# Nanobody variants against a clostridial ribonuclease P protein

The target was the protein component of ribonuclease P from Clostridia.

Target sequence: MREKLTKLKKTQEFKRVYSNGKTVANRFIVMYYMPNGLQVNRAGYSVSKKIGKSVVRNRVKRLLHESFRLLNSNLRQGYDVVFVARGKIAEADFHTLKESIEKLLKKTPLYEEKER

Starting nanobody, numbered sequentially rather than by an antibody scheme: EVQLVESGGRLVRTGGSLRLSCAASGLTSSNYGASWFRQAPGKEREVVADISGSRQLTWHADFVKGRFTISRDNAKNTVYLQMNSLKPEDTAVYYCARATNRWNGGKFHWGQGTQVTVSS

Predicted complex (target, then binder):
């Protein structure tokens, strides 16, 4: 069963994360993250027109959202995360994108390792 | 039931140091992440520092970078905030929050707070 993932919607929410967050990045995305003081993670997606036309941009947003939503069930909660798409993302399939997001998450406090 | 008890807040002079503690009981595992927040009079509560359950990764707000360090002792189920080079603007009530990210749905549990006052 898929769990819901709350989205950032307001410009001010994106601005707060850009201004105060830490970053990790790869060839597909720049990921900003910061604690939000809430009980859940929230995600925002920024896909500029340089990525492509609206069909491409909507596909990229959908893949980012679905990738993070699936990973979120194993993440620590209480962070706002903003994904900023980079040009190479238009070439990524879902599995490649999800793996790249997971690798970035492993560099952040959102990723919790299981006890041994 | 989960209970969090903050301690260690007191009056200190500018440039001084202080260590806050957050002891927890009622958690099913000591591997949960933890945060410190603070609230000064007339201001909104703000996040100060955060630590993952694994103790490998921390996050600190830019306004305390280099001065405050979050840490944890899982054997004592306690999270710490080491505060160095204290400034009057650090004056606030400091709150501990603990959360989980998997089996328990990630619910935060809050303490009652501990007052830190930094005099000039």
């Amino acid at each position: 069963m898929r769990e819901k993932l709350t989205k950032l919607k307001k410009t001010q929410e994106f601005k707060r994360v850009y201004s105060n967050g830490k970053t990790v990045a790869n060839r597909f995305i720049v990921m900003y993250y910061m604690p939000n003081g809430l009980q859940v993670n929230r995600a925002g997606y920024s896909v500029s027109k340089k990525i492509g036309k609206s069909v491409v941009r909507n596909r990229v947003k959908r893949l980012l959202h679905e990738s993070f939503r699936l990973l979120n069930s194993n993440l620590r909660q209480g962070y706002d995360v903003v994904f900023v798409a980079r040009g190479k993302i238009a070439e990524a399939d879902f599995h490649t994108l999800k793996e790249s997001i997971e690798k970035l998450l492993k560099k952040t406090p959102l990723y919790e390792e299981k006890e041994r | 039931e989960v209970q969090l008890v903050e301690s260690g807040g007191r009056l200190v002079r500018t440039g001084g140091s202080l260590r806050l503690s957050c002891a927890a009981s009622g958690l099913t595992s000591s591997n949960y992440g933890a945060s410190w927040f603070r609230q000064a009079p007339g201001k909104e509560r703000e996040v100060v520092a955060d630590i993952s359950g694994s103790r490998q990764l921390t996050w600190h707000a830019d306004f305390v970078k280099g001065r405050f360090t979050i840490s944890r002792d899982n054997a004592k189920n306690t999270v710490y905030l080491q505060m160095n080079s204290l400034k009057p603007e650090d004056t606030a009530v400091y709150y501990c929050a603990r959360a989980t990210n998997r089996w328990n749905g990630g619910k935060f549990h809050w303490g009652q707070g501990t007052q830190v006052t930094v005099s000039s």

All structures and binding outcomes here were predicted by a model, not measured.

## CDR2 and the far end of CDR3

The first design put tyrosine in place of Asp50, in the binder's CDR2. Its predicted affinity was far lower than that of the starting nanobody. Asp50 had formed a salt bridge with target Arg76 and a hydrogen bond with target Tyr79, while resting against that tyrosine and target Pro35. With a bulky, neutral ring there, the model could not place the binder reliably, and the starting sequence remained the current lead.

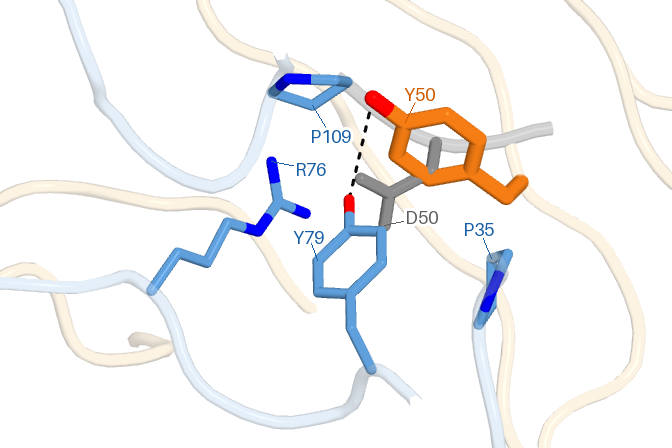
Tyrosine (orange) in place of Asp50 (gray), with target Pro35, Arg76, Tyr79 and Pro109 in blue. Dashes in these pictures mark polar contacts in a single prediction; the text counts only contacts that most of the models share.

Next came arginine in place of Phe108, in CDR3. As a variant of the current lead, it was predicted to be a stronger binder, and it was carried forward. The phenylalanine had lain against target Leu38, Gln39 and Gly78. Arginine instead hydrogen-bonded to the backbone of Leu38, keeping the bond from its own backbone to Gln39. Binder Ala34 and Ser35 lost their hydrogen bonds to target Arg76, but on balance this target loop seemed to suit a flexible donor better than an aromatic ring.

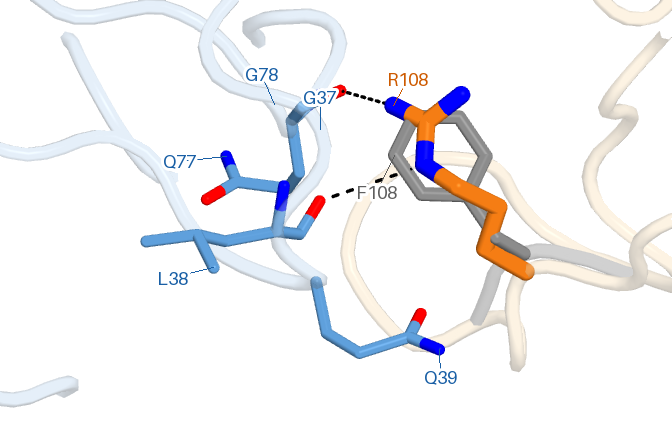
Arginine in place of Phe108, with target Gly37, Leu38, Gln39, Gln77 and Gly78.

Tyrosine in place of Asp50 was then tried with Arg108 present. By the model's reckoning, this was a far weaker binder than the current lead. Here too the aspartate had paired with target Arg76 and hydrogen-bonded to target Tyr79, and no dependable complex emerged without it. Arg108 apparently could not compensate.

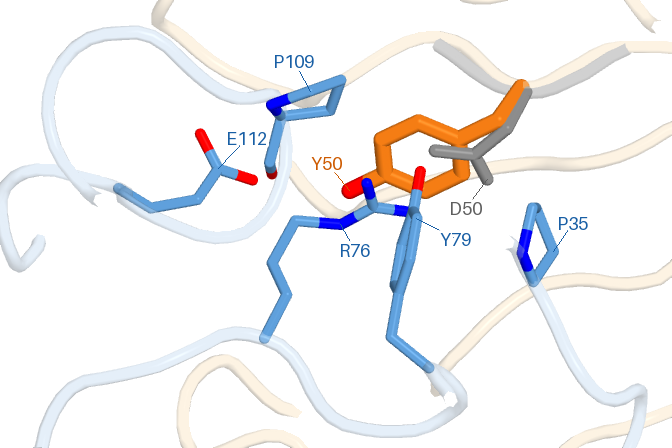
Tyrosine in place of Asp50, laid onto the earlier pose, with target Pro35, Arg76 and Tyr79.

A design with tryptophan in place of Arg108 was expected to bind far less avidly than the current lead. It gave up the side chain that had bonded to the backbone of target Leu38, and its position on the target became uncertain. The rigid indole may have been too broad for a site that accepted phenylalanine and preferred arginine.

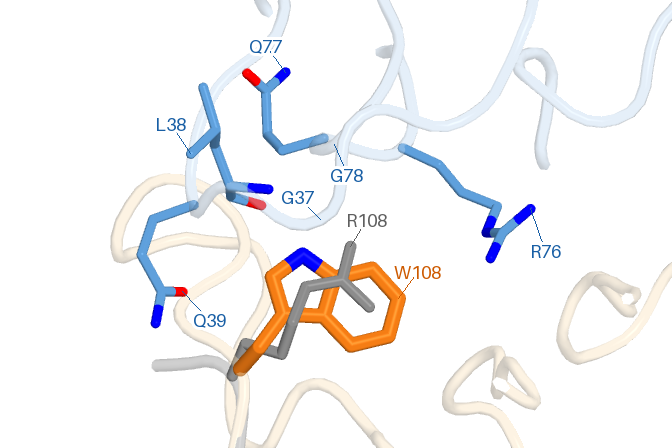
Tryptophan in place of Arg108, laid onto the earlier pose, with target Leu38, Gln39, Gln77 and Gly78.

With alanine in place of Ser54, in CDR2, computed affinity seemed about the same as that of the current lead, which kept its serine. Ser54 had hydrogen-bonded to target Glu112 through both backbone and side chain, whereas alanine made no consistent contact. Those bonds were probably worth little, as is common where water can substitute.

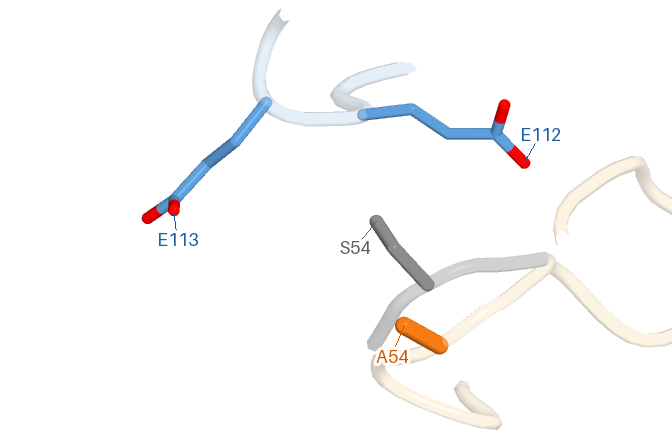
Alanine in place of Ser54, with target Glu112 and Glu113.

Methionine in place of Asp50 gave a variant predicted to be a much weaker binder than the current lead. Methionine could not reproduce the salt bridge to target Arg76 or the carboxylate's bond to target Tyr79, and the model found no convincing arrangement. Since a flexible chain fared as poorly as a ring, the lost charge was a likely cause, although both replacements were also larger than aspartate.

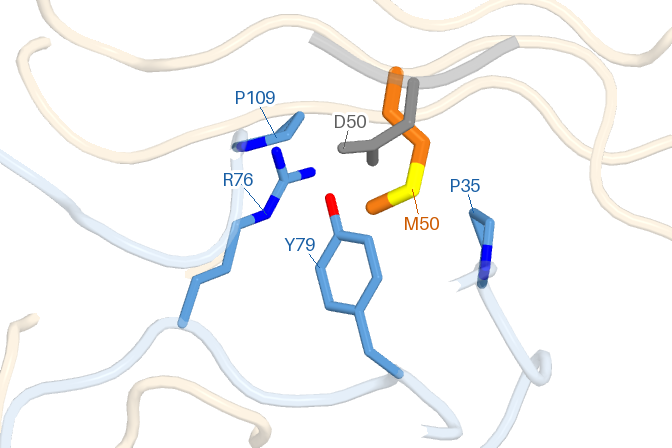
Methionine in place of Asp50, with target Pro35, Arg76, Tyr79 and Pro109.

## The CDR3 loop and the surroundings of target Arg76

The next design had arginine in place of Gly106, in CDR3. The model judged it a weaker binder than the current lead. Both residues only grazed target Gln39, but nearby binder Arg108 lost its backbone hydrogen bond to that glutamine. Glycine allows backbone angles that other residues resist, so the change may have shifted the loop while adding nothing useful.

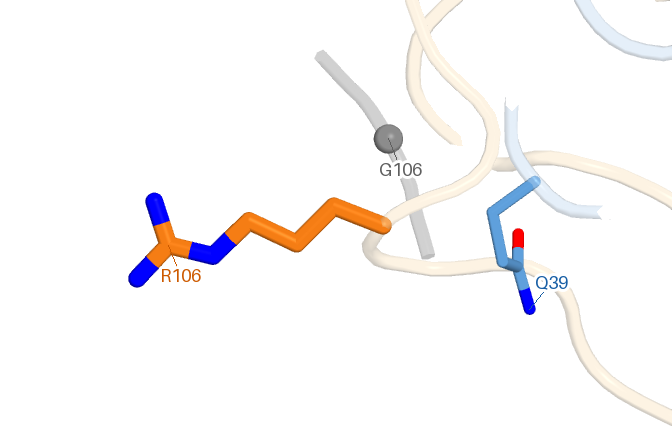
Arginine in place of Gly106, with target Gln39.

With arginine in place of Trp103, also in CDR3, the nanobody was expected to bind about as well as the current lead, and the change was not kept. The indole had spread across target Asn74, Leu75, Arg76, Glu112 and Lys114. Arginine exchanged all that for a hydrogen bond to Asn74, and binder Asp50 lost its packing against target Tyr79. Either the new bond made up the difference or the broad contact mattered less than its extent suggested.

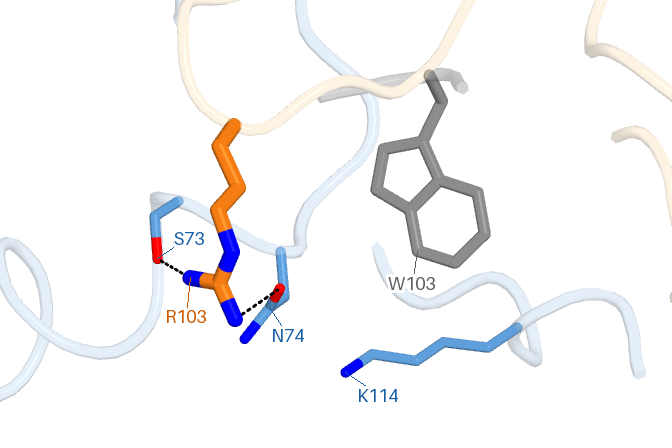
Arginine in place of Trp103, with the old binder laid onto the new pose beside target Ser73, Asn74 and Lys114.

Tyrosine in place of Ser52, in CDR2, left predicted affinity far below that of the current lead. The small serine had sat directly against target Pro109, and with tyrosine the model could not settle on a binding mode. Aromatic rings often stack well on proline, but here there was probably no room for one.

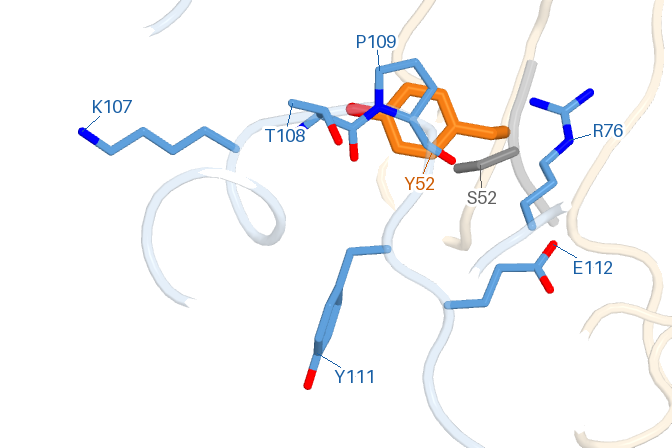
Tyrosine in place of Ser52, with target Arg76, Thr108, Pro109 and Glu112.

In CDR1, lysine in place of Gly33 turned the current lead into a far weaker predicted binder. Glycine had only brushed target Arg76 and Glu112, and the lysine variant yielded no trustworthy complex. Although lysine might have paired with the glutamate, it plausibly crowded the interface and brought positive charge too near the arginine.

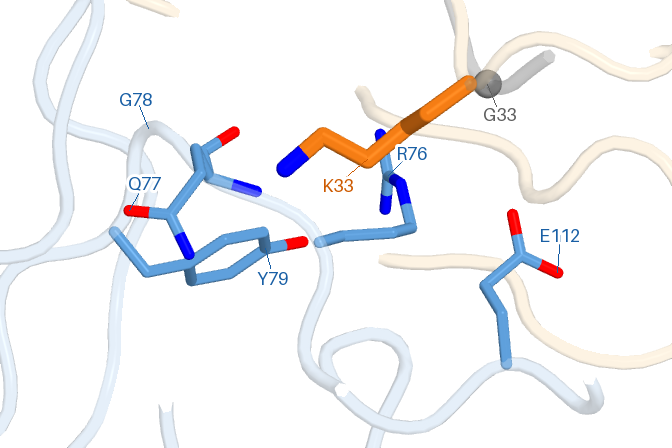
Lysine in place of Gly33, laid onto the earlier pose, with target Arg76, Gln77, Tyr79 and Glu112.

Glutamine in place of Lys107, in CDR3, made about as good a binder as the current lead by the model's estimate, and the lysine stayed. Each side chain made only glancing contact with target Gln39, so the charge here appeared to contribute little.

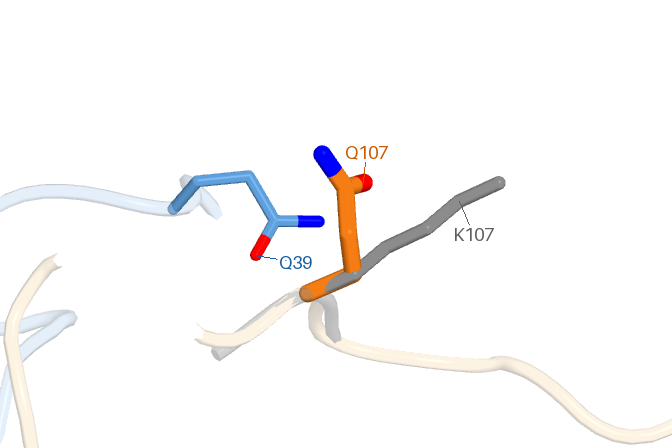
Glutamine in place of Lys107, with target Gln39.

The design with isoleucine in place of Ala34, in CDR1, was expected to bind more avidly than the current lead, and took over that role. Direct contact did not explain this, since both residues scarcely reached target Arg76. Elsewhere, binder Arg98 gained a salt bridge with target Glu115, and a backbone hydrogen bond to target Glu112 passed from binder Gly53 to Gly33. Binder Asp50 and Trp59 lost packing against target Tyr79 and Lys22, respectively. The larger, branched side chain may have acted within the nanobody, adjusting how its loops met the target.

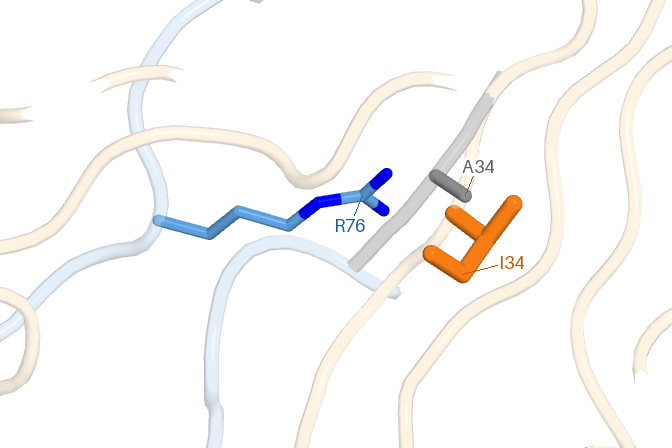
Isoleucine in place of Ala34, with target Arg76.

## The target's C-terminal tail and the loops facing CDR3

With arginine in place of Ser54, modelled affinity was higher than that of the current lead, and the change was carried forward alongside Ile34 and Arg108. In this background the serine had no persistent contact with the target. Arginine reached target Glu113 and formed a salt bridge. Given that alanine had earlier made no difference, the gain probably came from length and positive charge beside the glutamate-rich tail.

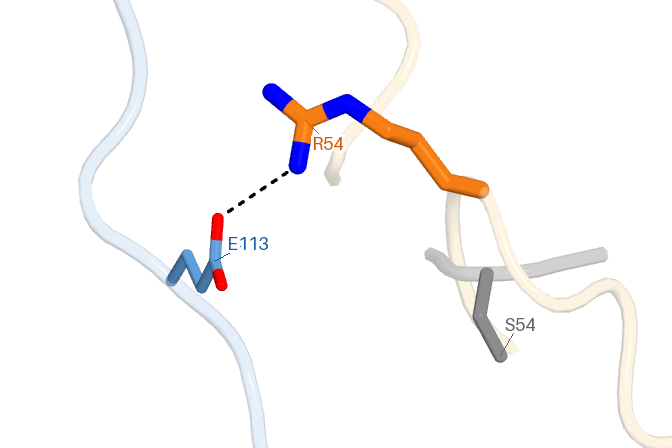
Arginine in place of Ser54, with target Glu113.

Tryptophan in place of Arg108 then returned, now with Ile34 and Arg54 present. As a variant of the current lead, it was computed to be a far weaker binder. The indole lay against target Gln39 and hydrogen-bonded to its backbone, replacing arginine's bond to target Leu38. Binder Asn101 gained contact with target Leu75, and binder Arg102 a salt bridge with target Glu3. However, binder Ala99 came away from target Arg76, and the main-chain hydrogen bond between binder Thr100 and target Gln77 was lost. Accommodating the ring seemed to unseat CDR3.

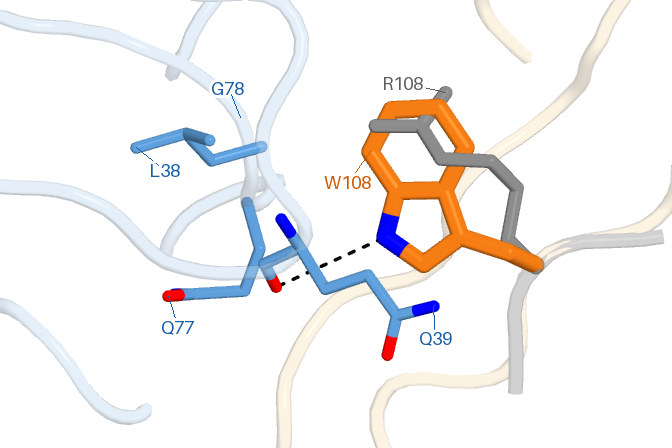
Tryptophan in place of Arg108, with target Leu38, Gln39, Gln77 and Gly78.

The following design carried threonine in place of Arg102, in CDR3. By the model's reckoning, it bound far more weakly than the current lead. Arginine had leaned on target Ser73 and hydrogen-bonded to target Asn74, while threonine bonded only to the Ser73 backbone. Binder Ala99 and Thr100 again lost their hold on target Arg76 and Gln77, suggesting that the long side chain had helped keep this stretch of CDR3 seated.

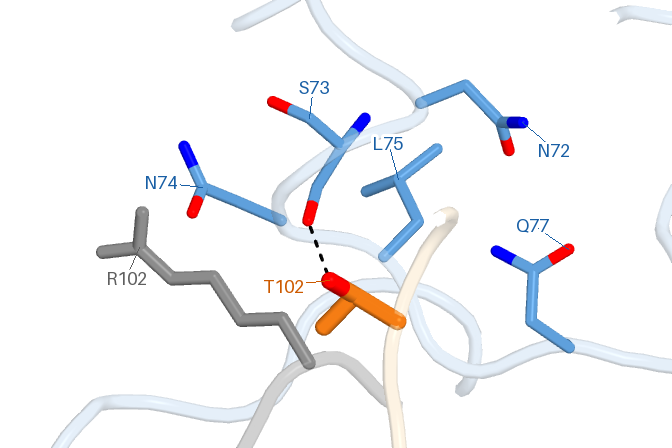
Threonine in place of Arg102, with target Asn72, Ser73, Asn74, Leu75 and Gln77.

With alanine in place of Ser52, the nanobody was predicted to bind about as well as the current lead, so the serine remained. Alanine preserved the contact with target Pro109, although binder Arg55 lost its hydrogen bond to the backbone of target Lys106. Set beside the tyrosine result, this implied that small size mattered more than the hydroxyl.

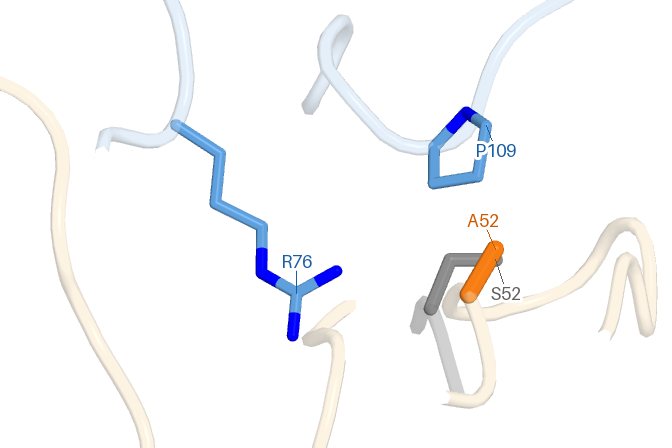
Alanine in place of Ser52, with target Arg76 and Pro109.

Tyrosine in place of Trp103 seemingly left computed affinity level with that of the current lead, and was not adopted. Tryptophan had rested against target Lys114, whereas the smaller ring merely skimmed it and target Ser73. Binder Asn101 gained packing against target Asn74 and Leu75, as did binder Arg102 against target Glu3, while binder Ala99 lost its contact with target Arg76. The bond from binder Thr100 to target Gln77 survived, hinting that it was the more important loss in the designs where both had gone.

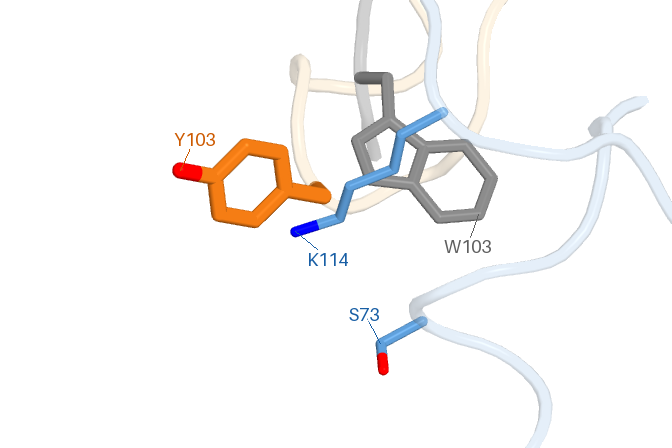
Tyrosine in place of Trp103, with the old binder laid onto the new pose beside target Ser73 and Lys114.

A design with aspartate in place of Ser29, in CDR1, was expected to bind about as avidly as the current lead, which stayed unchanged. Serine had made only marginal contact with target Glu115, and aspartate put a like charge close to it. Solvent exposure or movement of the tail may have softened the repulsion.

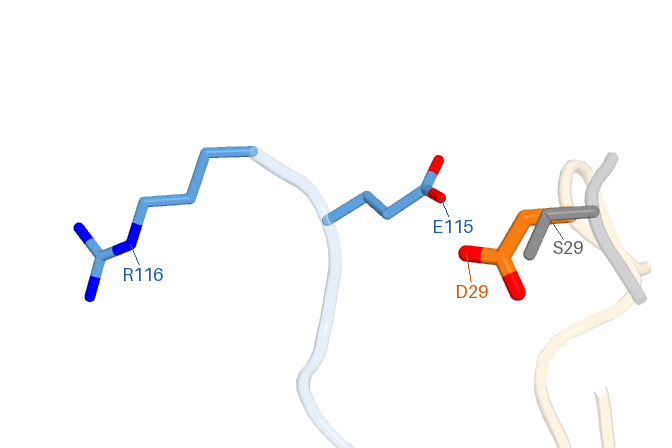
Aspartate in place of Ser29, with target Glu115 and Arg116.

## The interface as a whole

The best design overall combined isoleucine in place of Ala34, arginine in place of Ser54 and arginine in place of Phe108. It was predicted to bind far better than the starting nanobody, and its interface was modelled with confidence.

Final sequence: EVQLVESGGRLVRTGGSLRLSCAASGLTSSNYGISWFRQAPGKEREVVADISGRRQLTWHADFVKGRFTISRDNAKNTVYLQMNSLKPEDTAVYYCARATNRWNGGKRHWGQGTQVTVSS

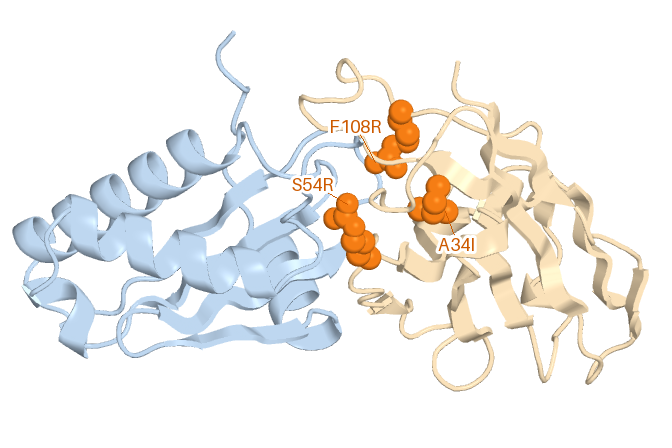
The final complex, with the target pale blue, the binder pale orange and the side chains that differ from the start as orange spheres.

The predictions favored a binder anchored by Asp50, its carboxylate facing target Arg76 and Tyr79, with glycine at position 33 and serine or alanine at 52. Larger neutral residues at 50, lysine at 33 and tyrosine at 52 were all changes to avoid. Isoleucine was preferred to alanine at 34, probably for an indirect reason. Binder Phe37, Val47, Leu57 and Trp59 supplied nonpolar contacts but were never varied.

Around that center, the predictions favored arginine where it had a specific partner: at binder position 54 for target Glu113, at 102 for target Ser73 and Asn74, and at 108 for the backbone of target Leu38. They disfavored arginine at 106, where it found none, and tolerated the changes tried at 29, 103 and 107. They also appeared to favor a CDR3 that kept Thr100 paired with the main chain of target Gln77, and weighed heavily against threonine at 102 and tryptophan at 108.